# Reviewing a minibinder for a RimI-like acetylase

The starting design is a 90-residue helical minibinder that lays its second helix across a bacterial ribosomal protein S18 acetylase RimI-like enzyme.

Target: MLYRAMVAEDYDAACRLWENTAGMGLSEADSREGILQFLGRNPGLSQVCEEEDGTLAGTVMCGHDGRRGYMYHVAVSTACRGKGAGRELVSRALAALHEAGIAKCHLMVIEGNTLGRSFWSGTGWQERDGLVLFSQNT

Starting design: STEKMAEYLNAELDKVEEYIEQGDRERAAKKLEEIIEAVYFYIDFMPEETSKEAFERLEEYLAAAGDDPRELVKVLRSMAERVKVLLDEQ

The predicted pose of the binder on its target:
Amino acid sequence: MLYRAMVAEDYDAACRLWENTAGMGLSEADSREGILQFLGRNPGLSQVCEEEDGTLAGTVMCGHDGRRGYMYHVAVSTACRGKGAGRELVSRALAALHEAGIAKCHLMVIEGNTLGRSFWSGTGWQERDGLVLFSQNT
Amino acid sequence: STEKMAEYLNAELDKVEEYIEQGDRERAAKKLEEIIEAVYFYIDFMPEETSKEAFERLEEYLAAAGDDPRELVKVLRSMAERVKVLLDEQ
Repeated sequence: MLYRAMVAEDYDAACRLWENTAGMGLSEADSREGILQFLGRNPGLSQVCEEEDGTLAGTVMCGHDGRRGYMYHVAVSTACRGKGAGRELVSRALAALHEAGIAKCHLMVIEGNTLGRSFWSGTGWQERDGLVLFSQNT
Repeated sequence: STEKMAEYLNAELDKVEEYIEQGDRERAAKKLEEIIEAVYFYIDFMPEETSKEAFERLEEYLAAAGDDPRELVKVLRSMAERVKVLLDEQ
């Protein structure tokens, strides 16, 4: 497995992986233009892994706002299971945030998604209580 | 925590048993599929050698259970405990 920063040329393969990943929510932020803007603002943070033949096998989208990091779209291809790819992708993204001076990273899980909450709790993430996310269109 | 992870996995398996007792084969199968996918993903968050061993063990368990929902619940409870132990050792 080859691990590297995500680049704009990865978009089509990443989008196919996300579309084929159960429970992956996609929105207009995941358009080619949206992802390219995200990558341009967050150089070196998003990570991918490739098989030896260059097939995209996994992703993590990662960025920050100068205060906190955020992760999205953590995905591993079913063909690449049992290689620790999720651990390595997330570890590399966290290391890149650390190098950028960001000490803490968040991700969001829908409240009723028990398995998603269980997943992140079991992989070293702390579930935070007492916060509610409010949103408004700009 | 891995304790909370195990609690959630077992709670989802309890739902599968409930669906089986209600004769709701569709919901039982769908929930089992979700749990299996989650366990595969958990395994991908172990170090590479541990991930390989856990993946192979899950494959053996699933093969032994076949498509029997009650056997799948039994092997997935065993796998949930094994995943908890392996993640605690990290």

Binder Phe45 occupies a largely hydrophobic pocket, while neighbouring Asp44 meets the target backbone where the Arg81–Gly84 loop enters a helix. The binder's first helix lies along target Thr114–Gly122, and its third covers the loop. All structures and binding outcomes here are predictions, with no experimental measurements behind them.

Each mutant is built from the working design, the best so far, and compared with it. Replacements carry forward only where stated.

## Ser1 to Gln, Tyr42 to Met, Asp44 to Tyr

Ser1 hydrogen-bonds to target Ser121, Tyr42 to target Leu115 and Ser118, and Asp44 to target Gly82 and Ala85–Arg87. If these replacements are made, binding is likely to be far poorer. Gln1 keeps its backbone bond, Met42 only packs, and Tyr44 trades the backbone network for target Arg81. Losing that network is a plausible cause.

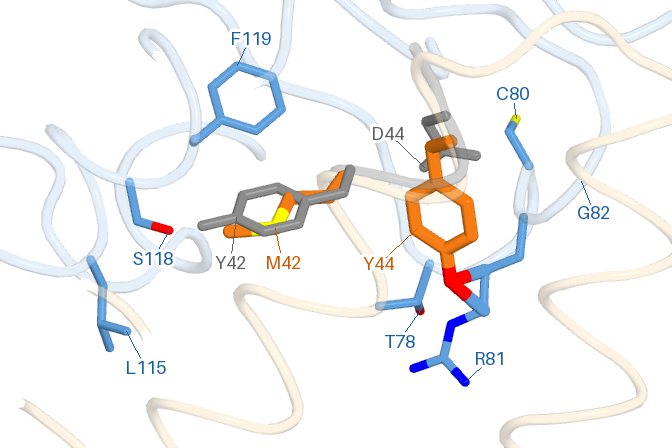
Asp44 to Tyr and Tyr42 to Met near target Arg81, Gly82 and Phe119, with old side chains gray, new ones orange and target residues blue. The close-ups each come from a single predicted structure, whose polar contacts are dashed; a bond that most other predictions lack is treated as absent in the text.

## Glu12 to Leu, Asp44 to His, Phe45 to Val

Glu12 touches target Leu115, Asp44 holds the backbone network, and Phe45 nestles among target Val74, Val90, Phe119 and Trp120. Computed for this mutant: far weaker binding. No reliable placement emerges, so contacts cannot explain it, though valine may underfill the pocket.

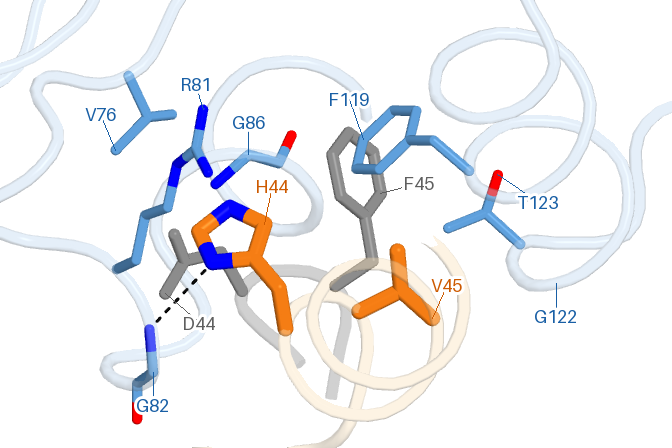
Asp44 to His and Phe45 to Val near target Val76, Gly86 and Phe119.

## Phe41 to Ile, Phe45 to Ile

Both phenylalanines rest against target Val74 and Phe119. All told, the double isoleucine mutant is predicted to bind far more weakly. Its position on the target is uncertain, but hydrophobicity alone seems insufficient.

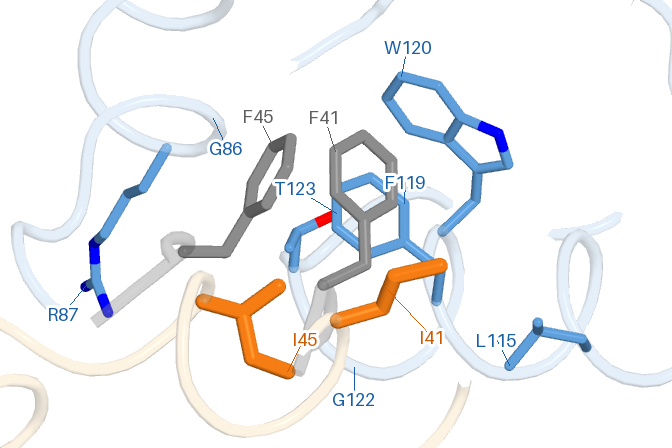
Phe45 to Ile and Phe41 to Ile near target Phe119 and Trp120.

## Met5 to Ala, Tyr8 to Ser, Tyr42 to Val

All three original residues contact target Ser118. For this mutant, we'd expect binding on par with the working design's. Ala5 still touches target Ser118, Ser8 hydrogen-bonds to it, and Val42 meets target Phe119. The hydrogen bonds of Tyr42 appear dispensable.

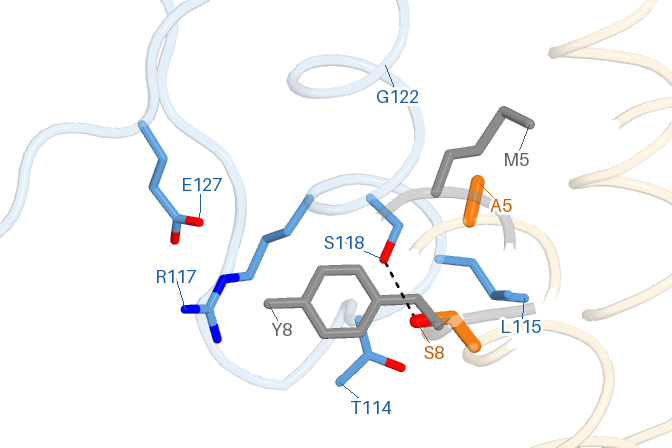
Tyr8 to Ser and Met5 to Ala near target Thr114, Ser118 and Gly122.

## Tyr42 to Phe, Met46 to Leu

Tyr42 hydrogen-bonds to target Leu115 and Ser118, while Met46 grazes target Gly84 and Arg87. As a result of these replacements, predicted affinity is gained, and both carry forward. Phe42 lies against target Ser118 and Phe119, Leu46 stays peripheral, and binder Tyr8 gains a hydrogen bond to target Arg117. Burying the Tyr42 hydroxyl may cost more than its bonds repay, although Leu46 could contribute.

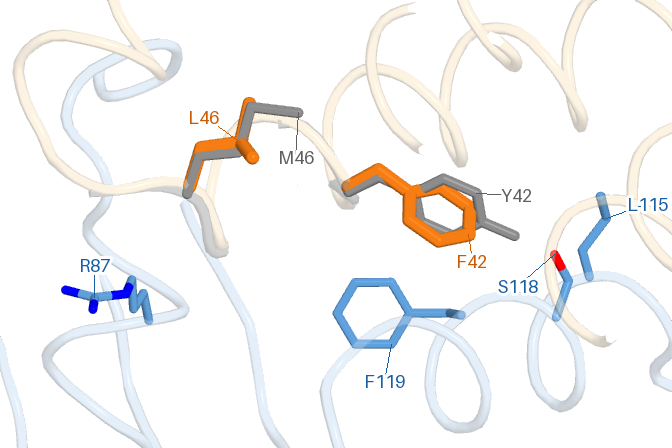
Tyr42 to Phe and Met46 to Leu near target Arg87, Ser118 and Phe119.

## Glu34 to Gln, Lys52 to Arg

Glu34 brushes target Leu115, and Lys52 shares a backbone hydrogen bond with target Gly82. The modelled hold after this change is neither tighter nor looser. Both contacts persist, probably because neither depends much on the side chain.

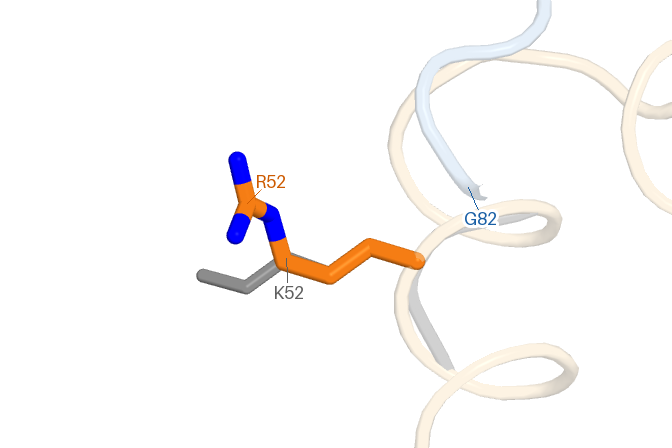
Lys52 to Arg beside target Gly82.

## Ser1 to Gln, Phe42 to Tyr

Ser1 bonds to the backbone of target Ser121, and Phe42 touches target Ser118 and Phe119. If both are replaced, binding is likely to be poorer. Gln1 keeps its bond and Tyr42 recovers its former ones, but binder Met5 and Tyr8 lose hydrogen bonds to target Ser118 and Arg117, respectively. Suspicion again falls on the hydroxyl, without clearing Gln1.

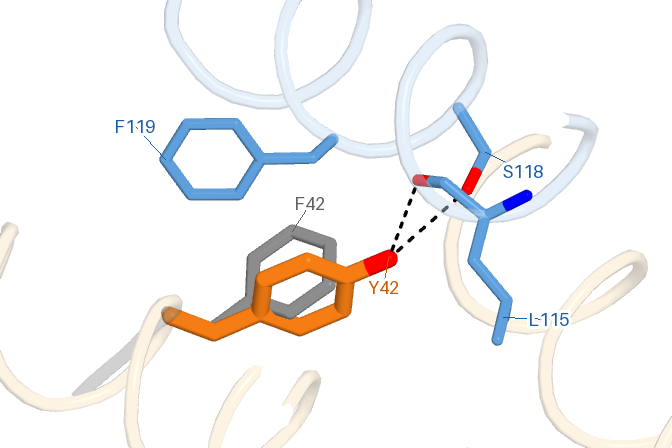
Phe42 to Tyr near target Leu115, Ser118 and Phe119.

## Tyr40 to Glu, Leu87 to Ser

Tyr40 leans on target Arg81, while binder Leu87 scarcely reaches target Gly122. Computed for this pair: much weaker binding. Glu40 forms a salt bridge with target Arg81, and Ser87 makes no lasting contact. Charge may substitute poorly for ring packing, or serine may destabilize the binder's fourth helix.

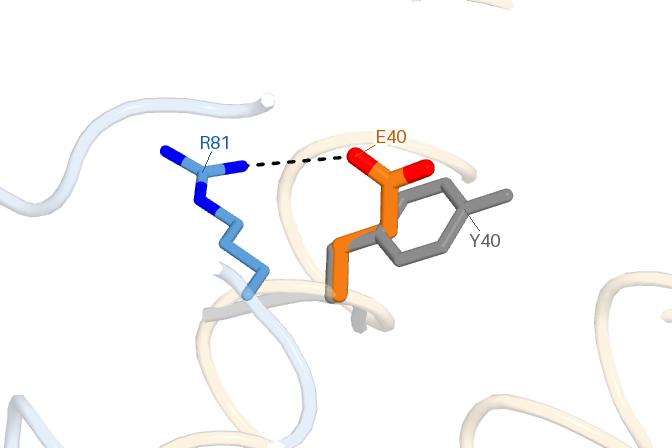
Tyr40 to Glu beside target Arg81.

## Tyr8 to Arg, Leu46 to Tyr

Tyr8 hydrogen-bonds to target Arg117 and Glu127, and Leu46 skims target Gly84 and Arg87. All told, this mutant is predicted to bind far more weakly. Arg8 bonds to target Ser118 instead, Tyr46 remains marginal, and binder Ser1 and Met5 lose backbone bonds. Repulsion from target Arg117 or crowding by Tyr46 could be responsible.

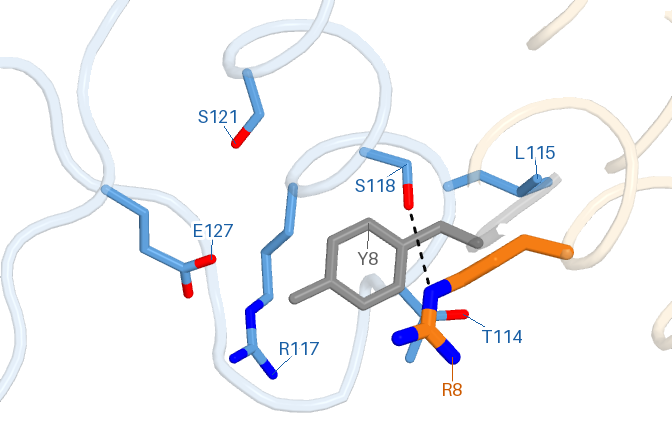
Tyr8 to Arg near target Arg117, Ser118 and Glu127.

## Tyr8 to Met, Leu9 to Met

Tyr8 covers target Thr114, Arg117 and Ser118, while Leu9 grazes target Leu115 and Ser118. With two methionines, we'd expect binding to match the working design's. Met8 retains the packing without hydrogen bonds, and Met9 settles against target Leu115, suggesting that packing suffices here.

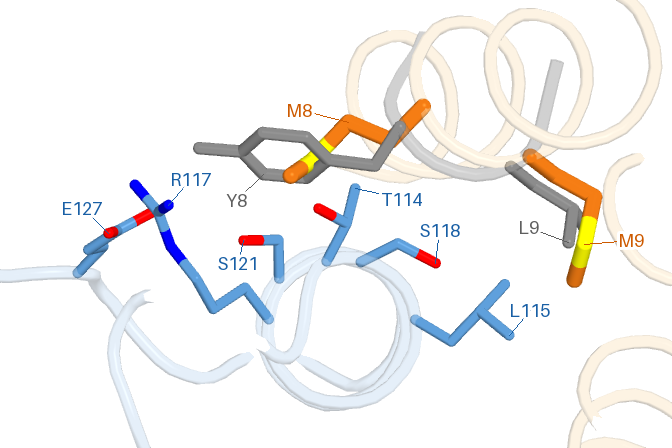
Tyr8 to Met and Leu9 to Met near target Thr114, Leu115 and Arg117.

## Glu12 to Asp, Glu48 to Lys, Phe55 to Ile

Glu12 contacts target Thr114 and Leu115, Glu48 target Lys83, and Phe55 target Arg81 and Gly82. As a result of these replacements, much predicted affinity is lost. The partners remain, with Asp12 now hydrogen-bonding to target Thr114, but binder Asp44 and Ser51 lose bonds to target Ala85 and Lys83, respectively. Placing Lys48 beside another lysine, or removing the ring at 55, may unsettle the fit.

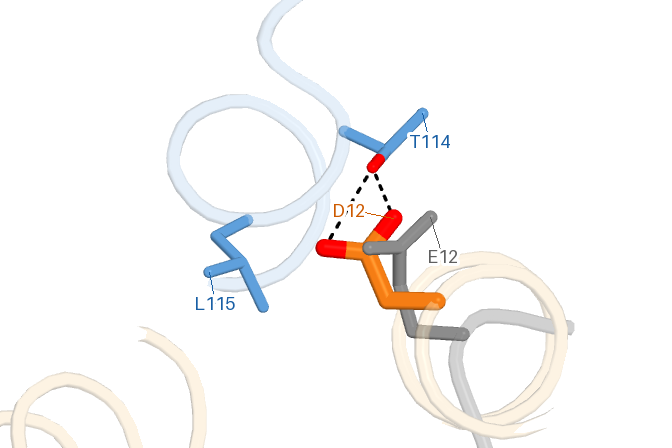
Glu12 to Asp near target Thr114 and Leu115.

## Tyr8 to Met, Pro47 to Asp

Tyr8 bonds to target Arg117 and Glu127, and Pro47 rests on target Arg87. The predicted hold after this change is about the same. Met8 touches target Thr114 and Ser118, while Asp47 hardly reaches target Arg87, so the surrendered contacts seem inessential.

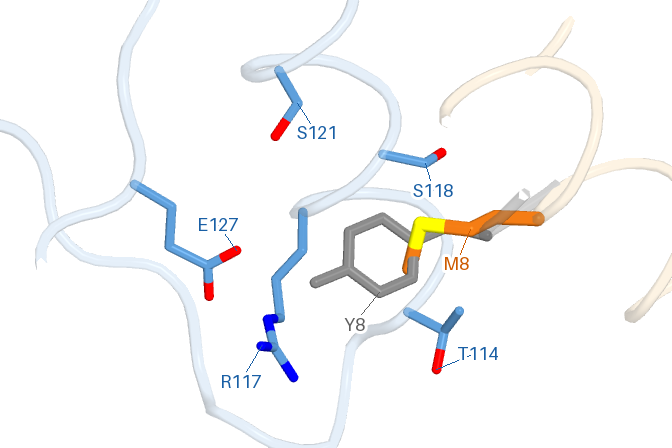
Tyr8 to Met near target Thr114, Arg117 and Ser118.

## Ala38 to Val, Phe41 to Gln

Ala38 touches target Leu115, and Phe41 target Val74 and Phe119. If these replacements are made, binding is likely to be better, and both join the working design. Val38 keeps its partner, Gln41 retains only target Phe119, and binder Phe42 now reaches target Thr123. Redistributing bulk may seat the helix more snugly, though neither replacement is tested alone.

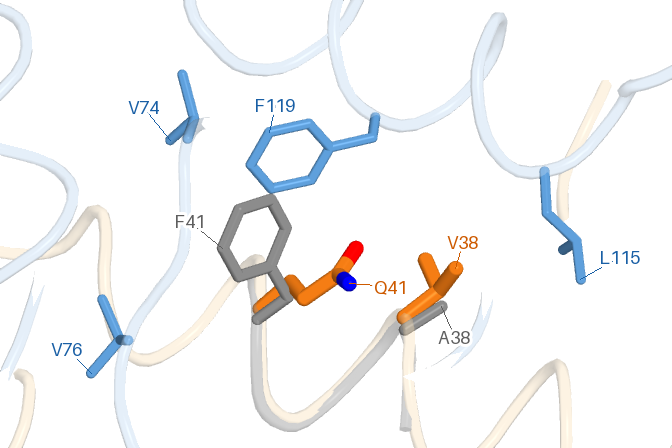
Phe41 to Gln and Ala38 to Val near target Val74, Leu115 and Phe119.

## Leu13 to Phe, Pro47 to Asp, Thr50 to Ser

Pro47 lies against target Arg87, while Leu13 and Thr50 have no consistent target partner. Computed for this trio: tighter binding, so all carry forward. Phe13 and Ser50 stay off the interface, Asp47 only brushes target Arg87, and binder Val38 gains contact with target Phe119. These contacts do not clearly explain the improvement.

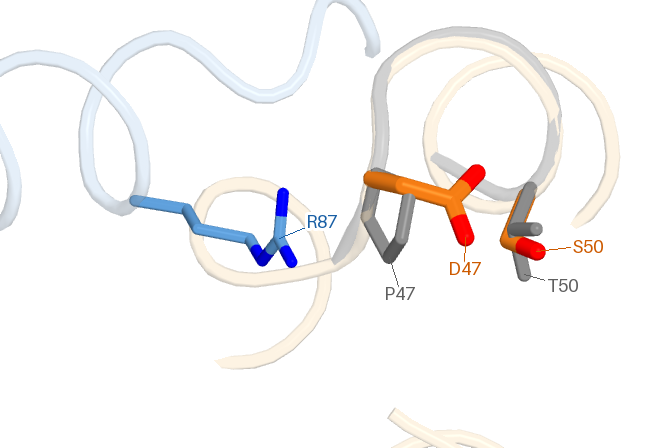
Pro47 to Asp and Thr50 to Ser, with target Arg87.

## Glu34 to Phe, Phe45 to Trp

Glu34 skims target Leu115, and Phe45 fills the pocket. All told, this mutant is expected to bind much more weakly. Phe34 remains peripheral, while Trp45 keeps most pocket contacts but loses target Val74. The larger ring probably fits less well, though Phe34 may share the blame.

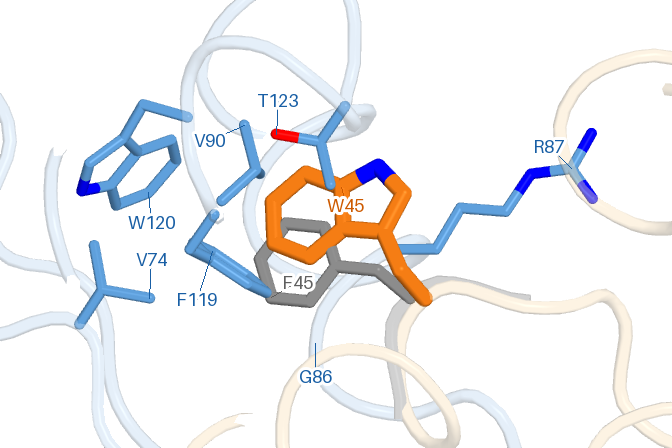
Phe45 to Trp near target Val74, Val90, Phe119 and Trp120.

## Glu12 to Ile, Val38 to Phe, Asp44 to His

Glu12 and Val38 both touch target Leu115, and Asp44 anchors the backbone network. For this mutant, we'd expect binding far weaker than the working design's. Ile12 preserves its contacts, Phe38 exchanges target Phe119 for Gly116, and His44 loses the bonds to target Gly82 and Ala85. Binder Glu37 and Tyr40 also release target Arg81, suggesting that added bulk shifts the second helix.

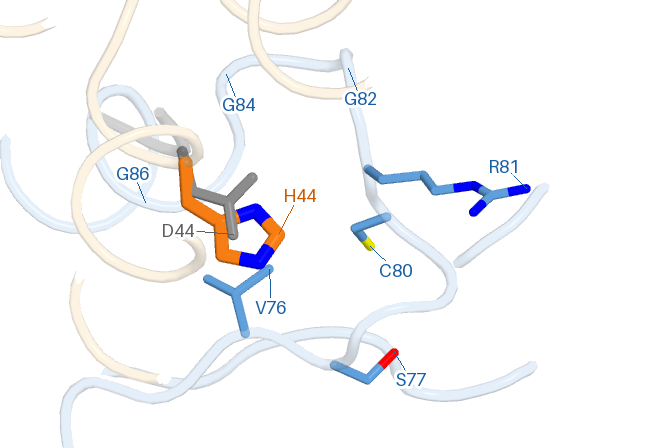
Asp44 to His near target Val76, Arg81, Gly82 and Gly86.

## Tyr8 to Met, Glu48 to Ser, Phe55 to Tyr

Tyr8 bonds to target Arg117 and Glu127, while Glu48 and Phe55 cover target Arg81–Lys83. As a result of these replacements, predicted affinity is neither gained nor lost. Ser48 makes only glancing contact, but Met8 and Tyr55 preserve most of the packing, which may be enough.

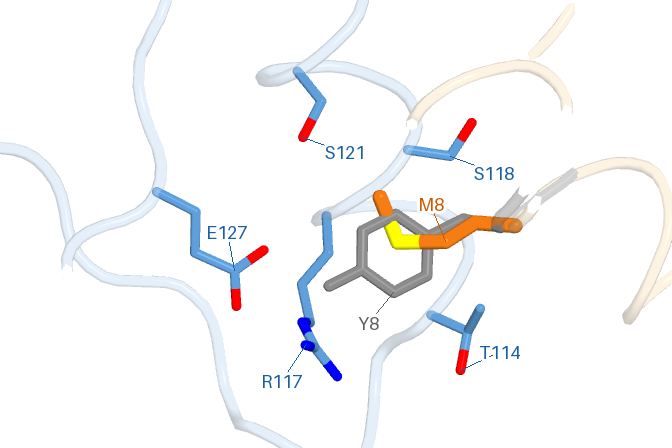
Tyr8 to Met near target Thr114, Arg117 and Glu127.

## The resulting design and what the target wants

The best design combines Leu13 to Phe, Ala38 to Val, Phe41 to Gln, Tyr42 to Phe, Met46 to Leu, Pro47 to Asp and Thr50 to Ser. It is predicted to bind far better than the starting design, with a confidently modelled interface.

Final design: STEKMAEYLNAEFDKVEEYIEQGDRERAAKKLEEIIEVVYQFIDFLDEESSKEAFERLEEYLAAAGDDPRELVKVLRSMAERVKVLLDEQ

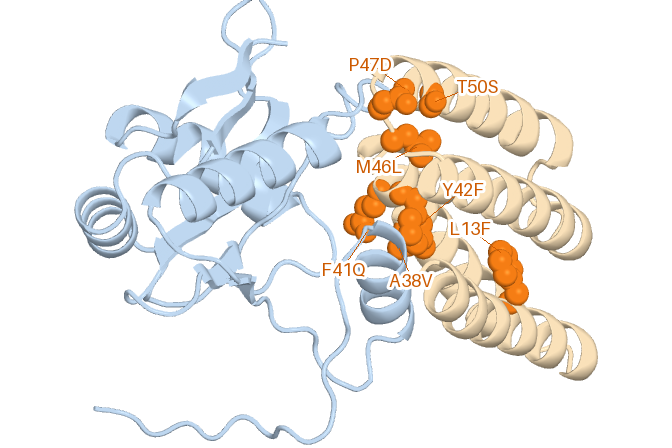
The final complex, with the target pale blue, the binder pale orange and side chains that differ from the start as orange spheres.

The predictions favor an interface built on the binder's second helix: Phe45 in the hydrophobic pocket, compact Asp44 against the target's loop-to-helix turn, and Glu37 and Tyr40 at target Arg81. They prefer phenylalanine to tyrosine at binder position 42, and Val38 paired with Gln41 beside target Leu115 and Phe119. Binder position 8 tolerates methionine or serine, and 55 accepts either phenylalanine or tyrosine.

Because replacements come in groups, individual warnings are inferences. The predictions argue most consistently against replacing Asp44 with histidine or tyrosine, or Phe45 with valine, isoleucine or tryptophan. Binder Arg8, Phe38, Glu40, Lys48, Ile55 and Ser87 also warrant caution, each on the evidence of a single mutant.